# Tuning an antibody Fv against an EfeO-type cupredoxin-like protein

The target was an EfeO-type cupredoxin-like domain-containing protein from Azospirillum, possibly a single domain of it.

Target sequence: MSAAASPTLAGDDPSFIIEFNDGTMSPQRLEVPADTRFELRLVNKGRTPAEFESLPLRKEKVLAPESESFMVIKGLDPGEYPFFDDFHPEAPPAVLVAK

Starting Fv, with the heavy and light chains each numbered sequentially: VH: DVQLQESGPSLVKPSQTLSLTCSVTGDSVSSGIWSWIRKFPGNRLEYMGYVLTPRWKGYNPSLKSRISITRDTSKNQYYLDLNSVTTEDTATYYCANLQKAYWGQGTLVTVSA VL: DIVLTQSPATLSVTPGNSVSLSCRASQSVGIRLHWYQQKSHESPRLLIKYANFRESGIPSRFSGSGSGTDFTLSINSVETEDFGMYFCQQRTVDSWTFGGGTKLEIK

Modelled complex:
């Protein structure tokens, strides 16, 4: 069972949130629109560093403890885009699903 | 484009402190992990350490008693201080952000009397 | 502390031939093993990240394989521009270390 985040409408682009907390990522499965520009907000609630790392997206962002950042994703072909937290390699990877 | 540039002395006497600056343009040192790496004669690379925030840093254990890495976000720079150097610290010093694959050009520092 | 042992120390090859470079870790690093090239008077250049993921702009003749403790960088049909030093690096949460390097030189 996976939790899907609802898009939030802020400014021009749909916005989606991924939360990190000292070795957990939520949601584990995030549905995003295919072929659409969107904002991905990255929130580290943990007391250790975290990293959004996605090889198929060729995107990374390091997050200091108790910090947040964002990135803009330009339209993705439909498919699955795994990501992981390189500061917590024991954590299960999560996936971004473009539909 | 992001550029990293090392600056500082090319010659340091034994027992002194080696101090280097990395000037960063095109990205902010307030975000990300900013590292120092050195290359010895004979082509061996050594990871020295990094700064992420003033309160979150990591140092190579072999250097832990002698190294300090700090940053100044208003100047968009970060720094290496290596105390009590010897001739074995002669190396080319690089600043880098390994996650983003940014490297400076390197600066040769010779430790000699 | 994780030690990376690269072999051979020097590898002589005629352009056009293929080579494999070895990196062995003293304990498992999973897939957190990266490969760099460094030519004379240049900064290191990232080739392969996370064992087998080629960095943007790196020619397809470079490939990586392995996991855990045993890793290989392969160069198919070596070109004259490929000669230089090759380093592996591991980046686990507690330790970031480089291997001793392999010098790739013309035969």
């Amino acid at each position: 069972m996976s939790a899907a985040a609802s898009p939030t409408l802020a400014g021009d682009d749909p916005s989606f949130i991924i939360e990190f907390n000292d070795g957990t990522m939520s949601p584990q499965r995030l549905e995003v629109p295919a072929d659409t520009r969107f904002e991905l907000r990255l929130v580290n609630k943990g007391r250790t560093p975290a990293e959004f790392e996605s090889l198929p997206l060729r995107k990374e962002k390091v997050l200091a403890p108790e910090s947040e950042s964002f990135m803009v994703i330009k339209g993705l072909d439909p498919g699955e885009y795994p990501f992981f937290d390189d500061f917590h390699p024991e954590a299960p990877p999560a996936v971004l699903v473009a539909k | 484009d992001v550029q990293l540039q090392e600056s500082g002395p090319s010659l340091v006497k034994p027992s002194q402190t080696l101090s280097l600056t990395c000037s960063v343009t095109g990205d902010s040192v307030s975000s990300g992990i900013w590292s120092w790496i050195r290359k010895f004669p004979g082509n061996r690379l050594e990871y020295m350490g990094y700064v992420l925030t003033p309160r979150w840093k990591g140092y190579n254990p072999s250097l832990k008693s002698r190294i300090s890495i700090t940053r100044d976000t208003s100047k968009n720079q970060y720094y290496l201080d290596l105390n009590s150097v010897t001739t074995e610290d002669t190396a080319t010093y690089y600043c880098a952000n390994l996650q983003k694959a940014y490297w400076g050009q390197g600066t040769l520092v010779t430790v000699s009397a | 502390d994780i030690v990376l042992t690269q072999s051979p120390a020097t590898l002589s090859v005629t352009p056009g031939n293929s080579v494999s470079l070895s990196c062995r870790a003293s304990q498992s690093v999973g897939i957190r093993l990266h490969w760099y090239q460094q030519k004379s008077h240049e900064s290191p250049r990232l080739l392969i990240k996370y064992a087998n993921f080629r960095e943007s702009g790196i020619p397809s003749r470079f490939s990586g394989s392995g996991s855990g403790t045993d890793f290989t960088l392969s160069i198919n049909s070596v070109e004259t521009e490929d000669f230089g030093m090759y380093f592996c690096q591991q980046r686990t949460v507690d330790s970031w270390t480089f291997g001793g390097g392999t010098k790739l030189e013309i035969k």

Nothing here was measured in an experiment; all structures and binding effects were computational predictions.

## Heavy CDR3 and light CDR2

The first variant combined heavy K100L with light Y50R. My read on the pair: probably a loss in predicted affinity. In the starting design, heavy Lys100 formed a salt bridge with target Glu60. Light Tyr50 hydrogen-bonded to target Glu53 and Asp86 and packed against both, as well as Leu55 and Phe84.

The variant could not be placed reliably on the target. Leucine cannot form a salt bridge, and arginine lacks tyrosine's ring, so either mutation could have been responsible. Neither was kept.

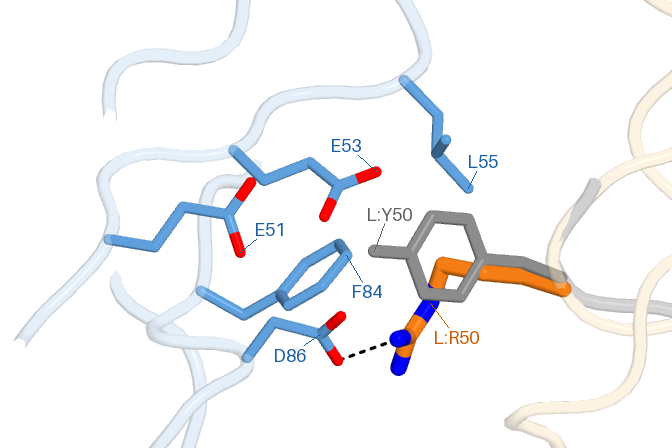
Light Y50R, with the old side chain in gray, the new one in orange, and target Glu51, Glu53, Leu55, Phe84 and Asp86 in blue. Each close-up shows one of several predicted models, with close polar atoms joined by dashes; the text counts only contacts that most of the models share.

Light R54E was worth a look, because it improved predicted binding over the starting design. Light Arg54 had hydrogen-bonded to target Arg58 through its backbone, and glutamate did the same. Elsewhere, light Val93 lost its packing against target Phe87.

These contacts did not explain the gain, though a negative charge plausibly suited the neighborhood of target Arg58 better than a positive one. The mutation was carried forward.

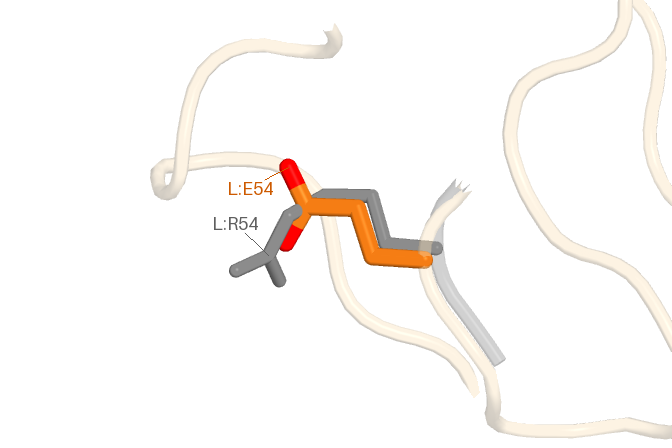
Light R54E, with no target residue near enough to be drawn.

## Light CDR3 and CDR2

Light V93F likely made a looser binder than the best design so far, according to the prediction. Light Val93 had rested against target Pro89, whereas phenylalanine lay against target Phe87. Pairing aromatic rings can be favorable, but here it may not have made up for the lost proline contact or the added bulk. Valine stayed.

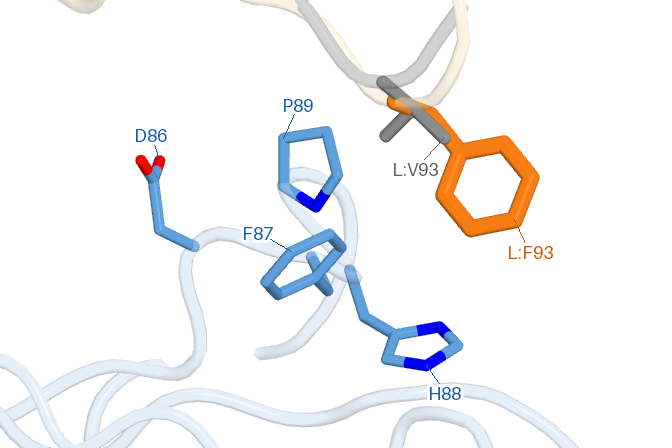
Light V93F beside target Asp86, Phe87, His88 and Pro89.

My read on light Y50W together with light E54M: probably a large loss in predicted affinity. No dependable binding pose emerged, so the fate of the light Tyr50 contacts and of the backbone bond from light Glu54 to target Arg58 was unknown.

Tryptophan is larger than tyrosine and lacks the hydroxyl that suited target Glu53 and Asp86, while methionine removed the newly added negative charge. The two effects could not be separated, and both mutations were dropped.

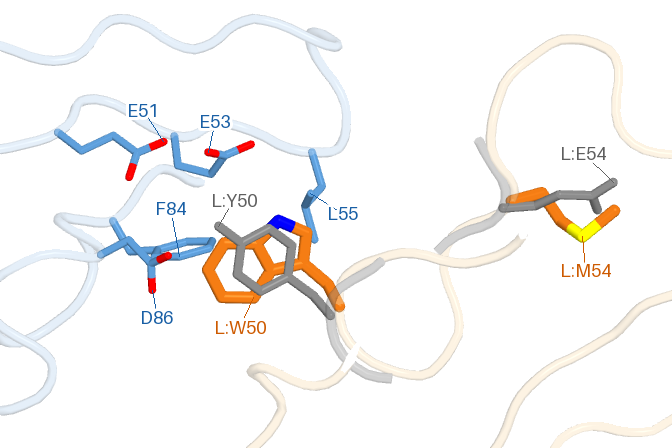
Light Y50W and E54M laid onto the earlier design's pose, with target Glu51, Glu53, Leu55, Phe84 and Asp86.

## Around target Phe87 and Pro89

Heavy I33L with light V93P deserved a look, because the pair improved computed binding. Heavy Ile33 had touched target Val62 and Phe87; leucine kept only Phe87, while heavy Gln99 took up packing against Val62. Light Pro93 met target Pro89 as valine had, and light Arg32 lost its hydrogen bond to the backbone of target Asp86.

Proline may have stiffened light CDR3 in a useful shape, or leucine may have let its neighbors settle differently. Neither mutation was tested alone, and both were carried forward.

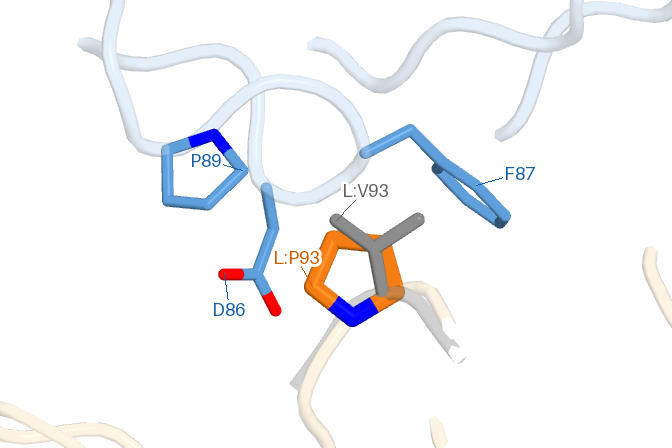
Light V93P near target Asp86, Phe87 and Pro89.

Heavy L33F was predicted to make a much looser binder than the best design so far. Phenylalanine reached target Val62 as well as the Phe87 that leucine had touched, but the salt bridge between heavy Lys100 and target Glu60 disappeared.

The larger ring may have shifted the interface enough to separate that charge pair, so that extra local packing came at a cost in another loop. Leucine was retained.

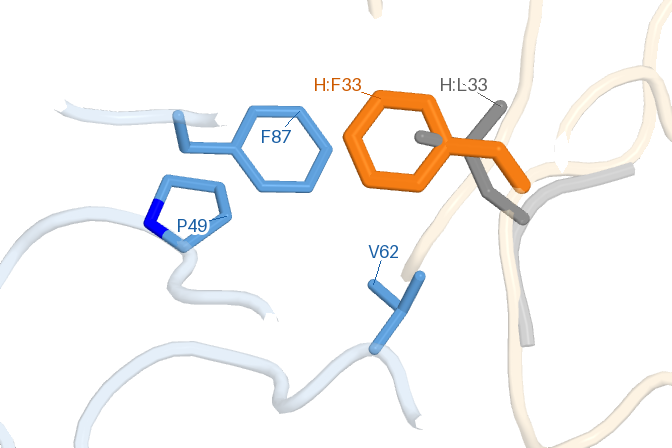
Heavy L33F among target Pro49, Val62 and Phe87.

## Heavy CDR2 and target Ala64

My read on heavy T53I: probably a large drop in computed affinity. Threonine and isoleucine alike only grazed target Ala64. Elsewhere, heavy Trp56 lost contact with target Thr48, and light Pro93 gained contact with target Phe87.

These small shifts did not readily account for so large an effect. Threonine's hydroxyl may have helped to shape the loop or suited a position exposed to water. Threonine stayed.

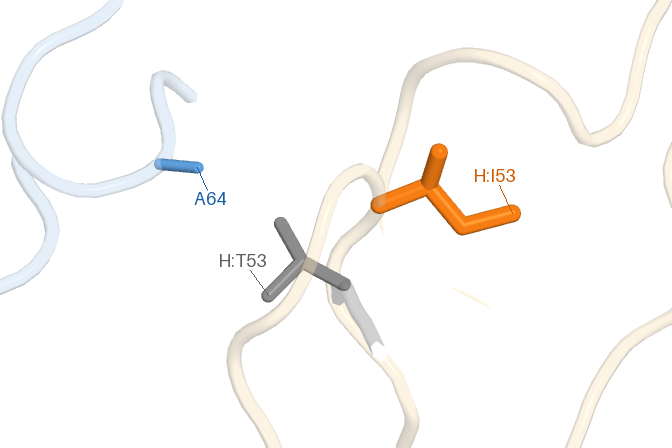
Heavy T53I next to target Ala64.

Heavy L52I was worth a look, because it left predicted binding about where it was. Isoleucine packed against target Pro49 and Ala64, just as leucine had. Heavy Leu33 also gained packing with target Val62, and heavy Gln99 and Lys100 with target Glu60.

The position seemed to accept either branching pattern in an aliphatic side chain of this size. The added contacts brought no clear benefit, and leucine was kept.

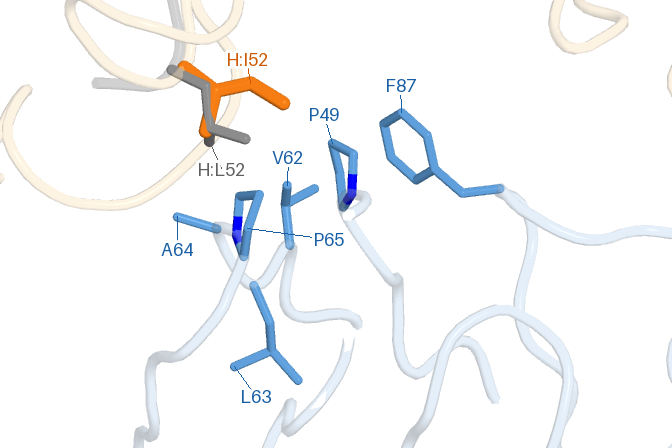
Heavy L52I with target Pro49, Val62, Leu63, Ala64, Pro65 and Phe87.

## The aromatic residues of both CDR2 loops

Heavy W56D combined with light F53V likely made a far looser binder, as modelled, than the best design so far. Heavy Trp56 had covered target Thr48, Pro49 and Pro65, and light Phe53 had lain against target Leu55 and Arg58. The variant had no trustworthy placement on the target.

Aromatic faces pack well against prolines and arginines, and neither a small charged aspartate nor a short valine offers such a surface. Either loss could have mattered, and both mutations were discarded.

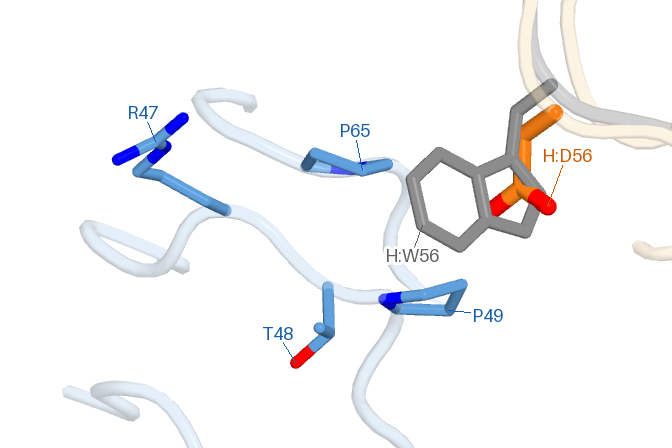
Heavy W56D laid onto the earlier design's pose, near target Arg47, Thr48, Pro49 and Pro65.

My read on light F53G: probably a large loss in modelled affinity. Glycine removed the ring that had met target Leu55 and Arg58, and the binding pose became uncertain.

This time the effect belonged to one position, although it could have come from lost packing, a more flexible backbone or both. Phenylalanine stayed.

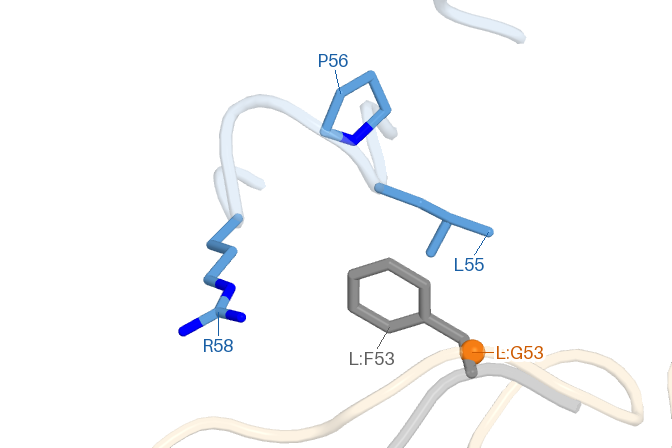
Light F53G opposite target Leu55, Pro56 and Arg58.

## Heavy CDR1 and CDR2

Heavy S31E merited a look, because it strengthened predicted binding. Heavy Ser31 had made no consistent contact with the target. Glutamate formed a salt bridge with target Lys61 and a hydrogen bond with target Ser69.

The longer, negatively charged side chain apparently reached partners that serine could not, without giving up an existing contact. The mutation joined the best design so far.

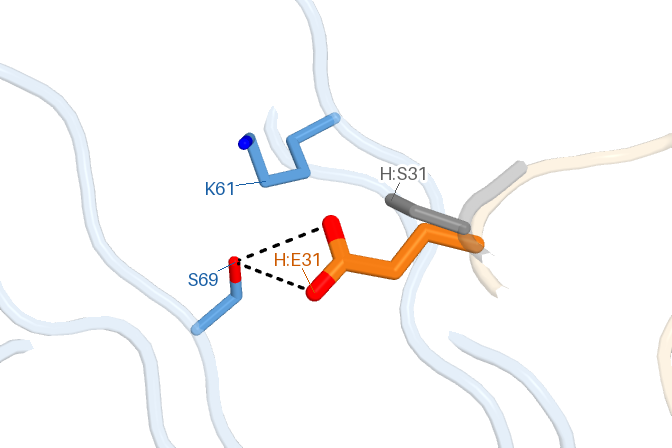
Heavy S31E with target Lys61 and Ser69.

Heavy L52F was expected to give a looser binder than that updated design. Phenylalanine kept leucine's contacts with target Pro49 and Ala64 and added Val62 and Leu63, but heavy Glu31 lost its hydrogen bond to target Ser69.

As at heavy position 33, a larger ring touched more of the target while a polar interaction elsewhere gave way, which suggested crowding. Leucine was retained.

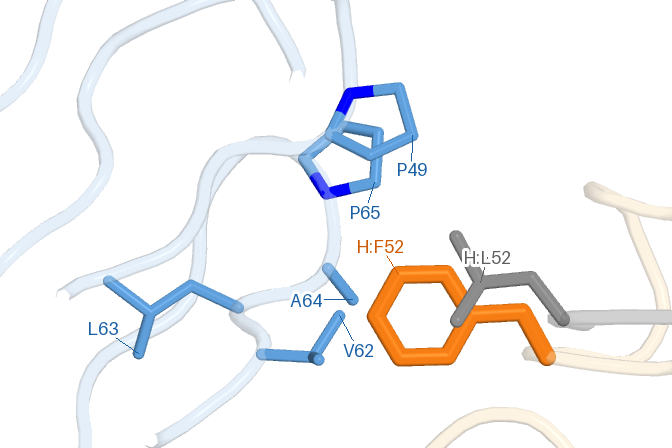
Heavy L52F against target Pro49, Val62, Leu63, Ala64 and Pro65.

## Along the target from Leu55 to Ala64

My read on heavy K100R plus light F53L: probably a loss in predicted affinity. Heavy Arg100 preserved the salt bridge to target Glu60 and also packed against that residue. Light Leu53 still touched target Leu55 and Arg58, but the hydrogen bond from heavy Glu31 to target Ser69 was lost.

Leucine may have been a poorer match than a flat ring for the same partners, though this variant alone could not assign the cause. The pair was not kept.

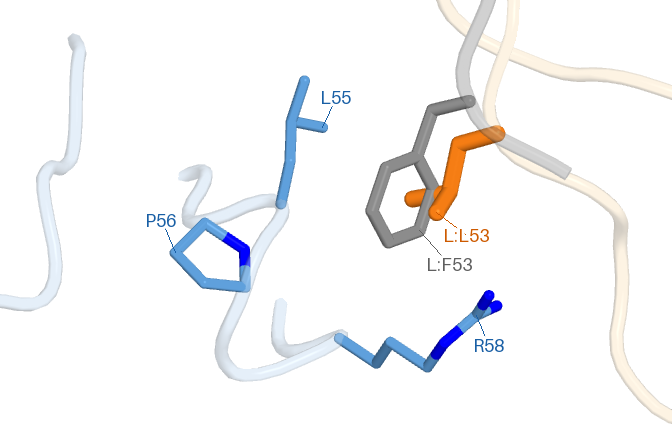
Light F53L beside target Leu55, Pro56 and Arg58.

Heavy L52R was worth a look, because it severely impaired computed binding. Leucine had sat against target Pro49 and Ala64, whereas the arginine variant yielded no convincing pose.

A long, charged side chain was probably hard to accommodate on this nonpolar patch, where it would have to shed water with little compensation. Leucine again stayed.

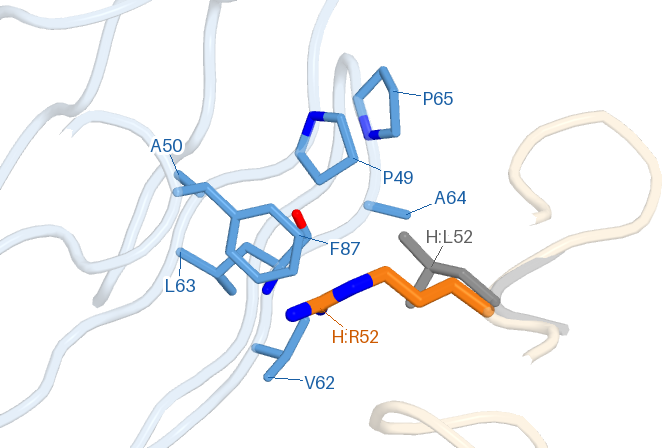
Heavy L52R laid onto the earlier design's pose, with nearby target residues including Pro49, Val62, Ala64 and Phe87.

Heavy K100R with light F53S likely made a looser binder than the best design so far, by the prediction. Arginine again paired with and packed against target Glu60. Light Ser53 touched target Leu55 but no longer Arg58, and heavy Glu31 lost its hydrogen bond to target Ser69.

A small polar serine could plausibly replace only part of the ring's packing, although it was not the only change. Neither mutation was carried forward.

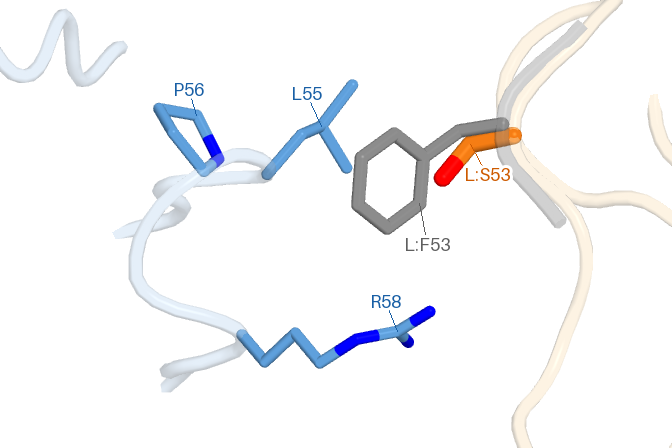
Light F53S near target Leu55, Pro56 and Arg58.

My read on heavy K100R alone: probably no real difference in predicted affinity. Arginine maintained lysine's salt bridge with target Glu60 and added packing against it, so either positive side chain seemed adequate. Lysine was kept.

This result helped to interpret the two double mutants that contained heavy K100R. Their losses most likely came from replacing light Phe53, provided the mutations acted roughly independently.

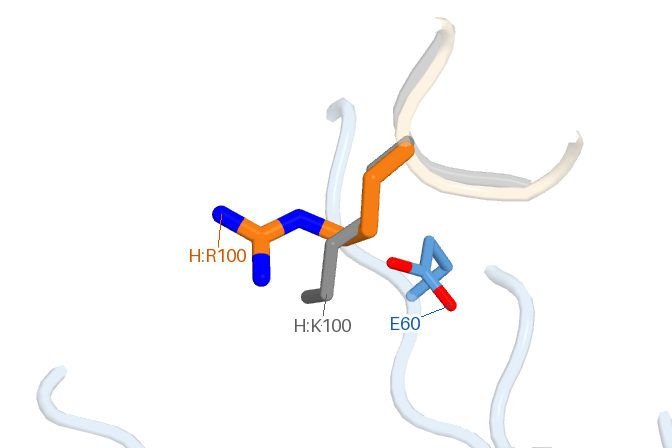
Heavy K100R facing target Glu60.

Heavy L33F with heavy L52P deserved a look, because the pair sharply weakened predicted binding. Heavy Leu33 had packed against target Phe87 and heavy Leu52 against target Pro49 and Ala64, but the variant could not be positioned with any certainty.

Heavy L33F had already been very unfavorable alone. Proline may also have distorted heavy CDR2, but its share of the loss was unknown. Both mutations were dropped.

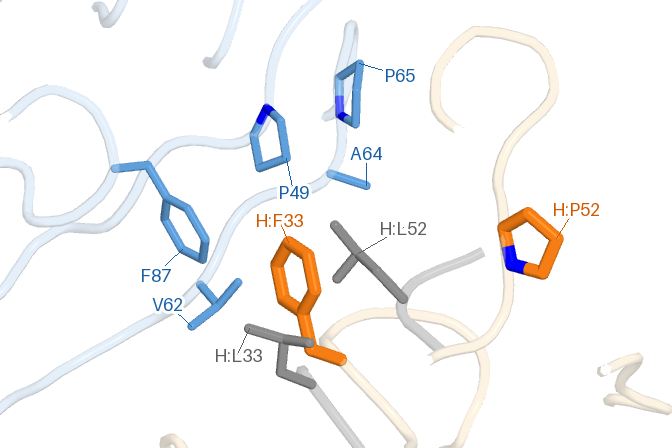
Heavy L33F and L52P with target Pro49, Val62, Ala64, Pro65 and Phe87.

## The whole interface

The best design overall carried heavy S31E and I33L with light R54E and V93P. It was predicted to bind far better than the starting design, and its interface was modelled with confidence.

Final Fv: VH: DVQLQESGPSLVKPSQTLSLTCSVTGDSVSEGLWSWIRKFPGNRLEYMGYVLTPRWKGYNPSLKSRISITRDTSKNQYYLDLNSVTTEDTATYYCANLQKAYWGQGTLVTVSA VL: DIVLTQSPATLSVTPGNSVSLSCRASQSVGIRLHWYQQKSHESPRLLIKYANFEESGIPSRFSGSGSGTDFTLSINSVETEDFGMYFCQQRTPDSWTFGGGTKLEIK

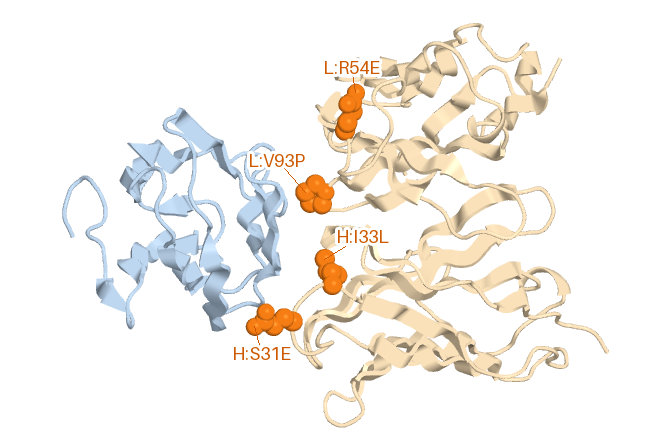
The final complex, with the target in pale blue, the binder in pale orange and the side chains that differ from the start as orange spheres.

The predictions favored an interface carried by aromatic residues: light Tyr50 bonded to target Glu53 and Asp86, light Phe53 against target Leu55 and Arg58, and heavy Trp56 across target Thr48, Pro49 and Pro65. The evidence was clearest for light Phe53, since the other two were only changed alongside a second mutation.

Around these, the predictions favored complementary charges: glutamate at heavy 31 for target Lys61, lysine or arginine at heavy 100 for target Glu60, and glutamate at light 54 near target Arg58. The nonpolar patches suited medium-sized aliphatic side chains, with leucine or isoleucine at heavy 52 for target Pro49 and Ala64. Leucine at heavy 33 and proline at light 93, against target Phe87 and Pro89 respectively, were favored as a pair.

The changes to avoid were phenylalanine at heavy 33, heavy 52 or light 93, arginine at heavy 52, isoleucine at heavy 53, and smaller side chains in place of light Phe53. In these predictions, matching the target's charges while preserving the existing rings served better than adding bulk.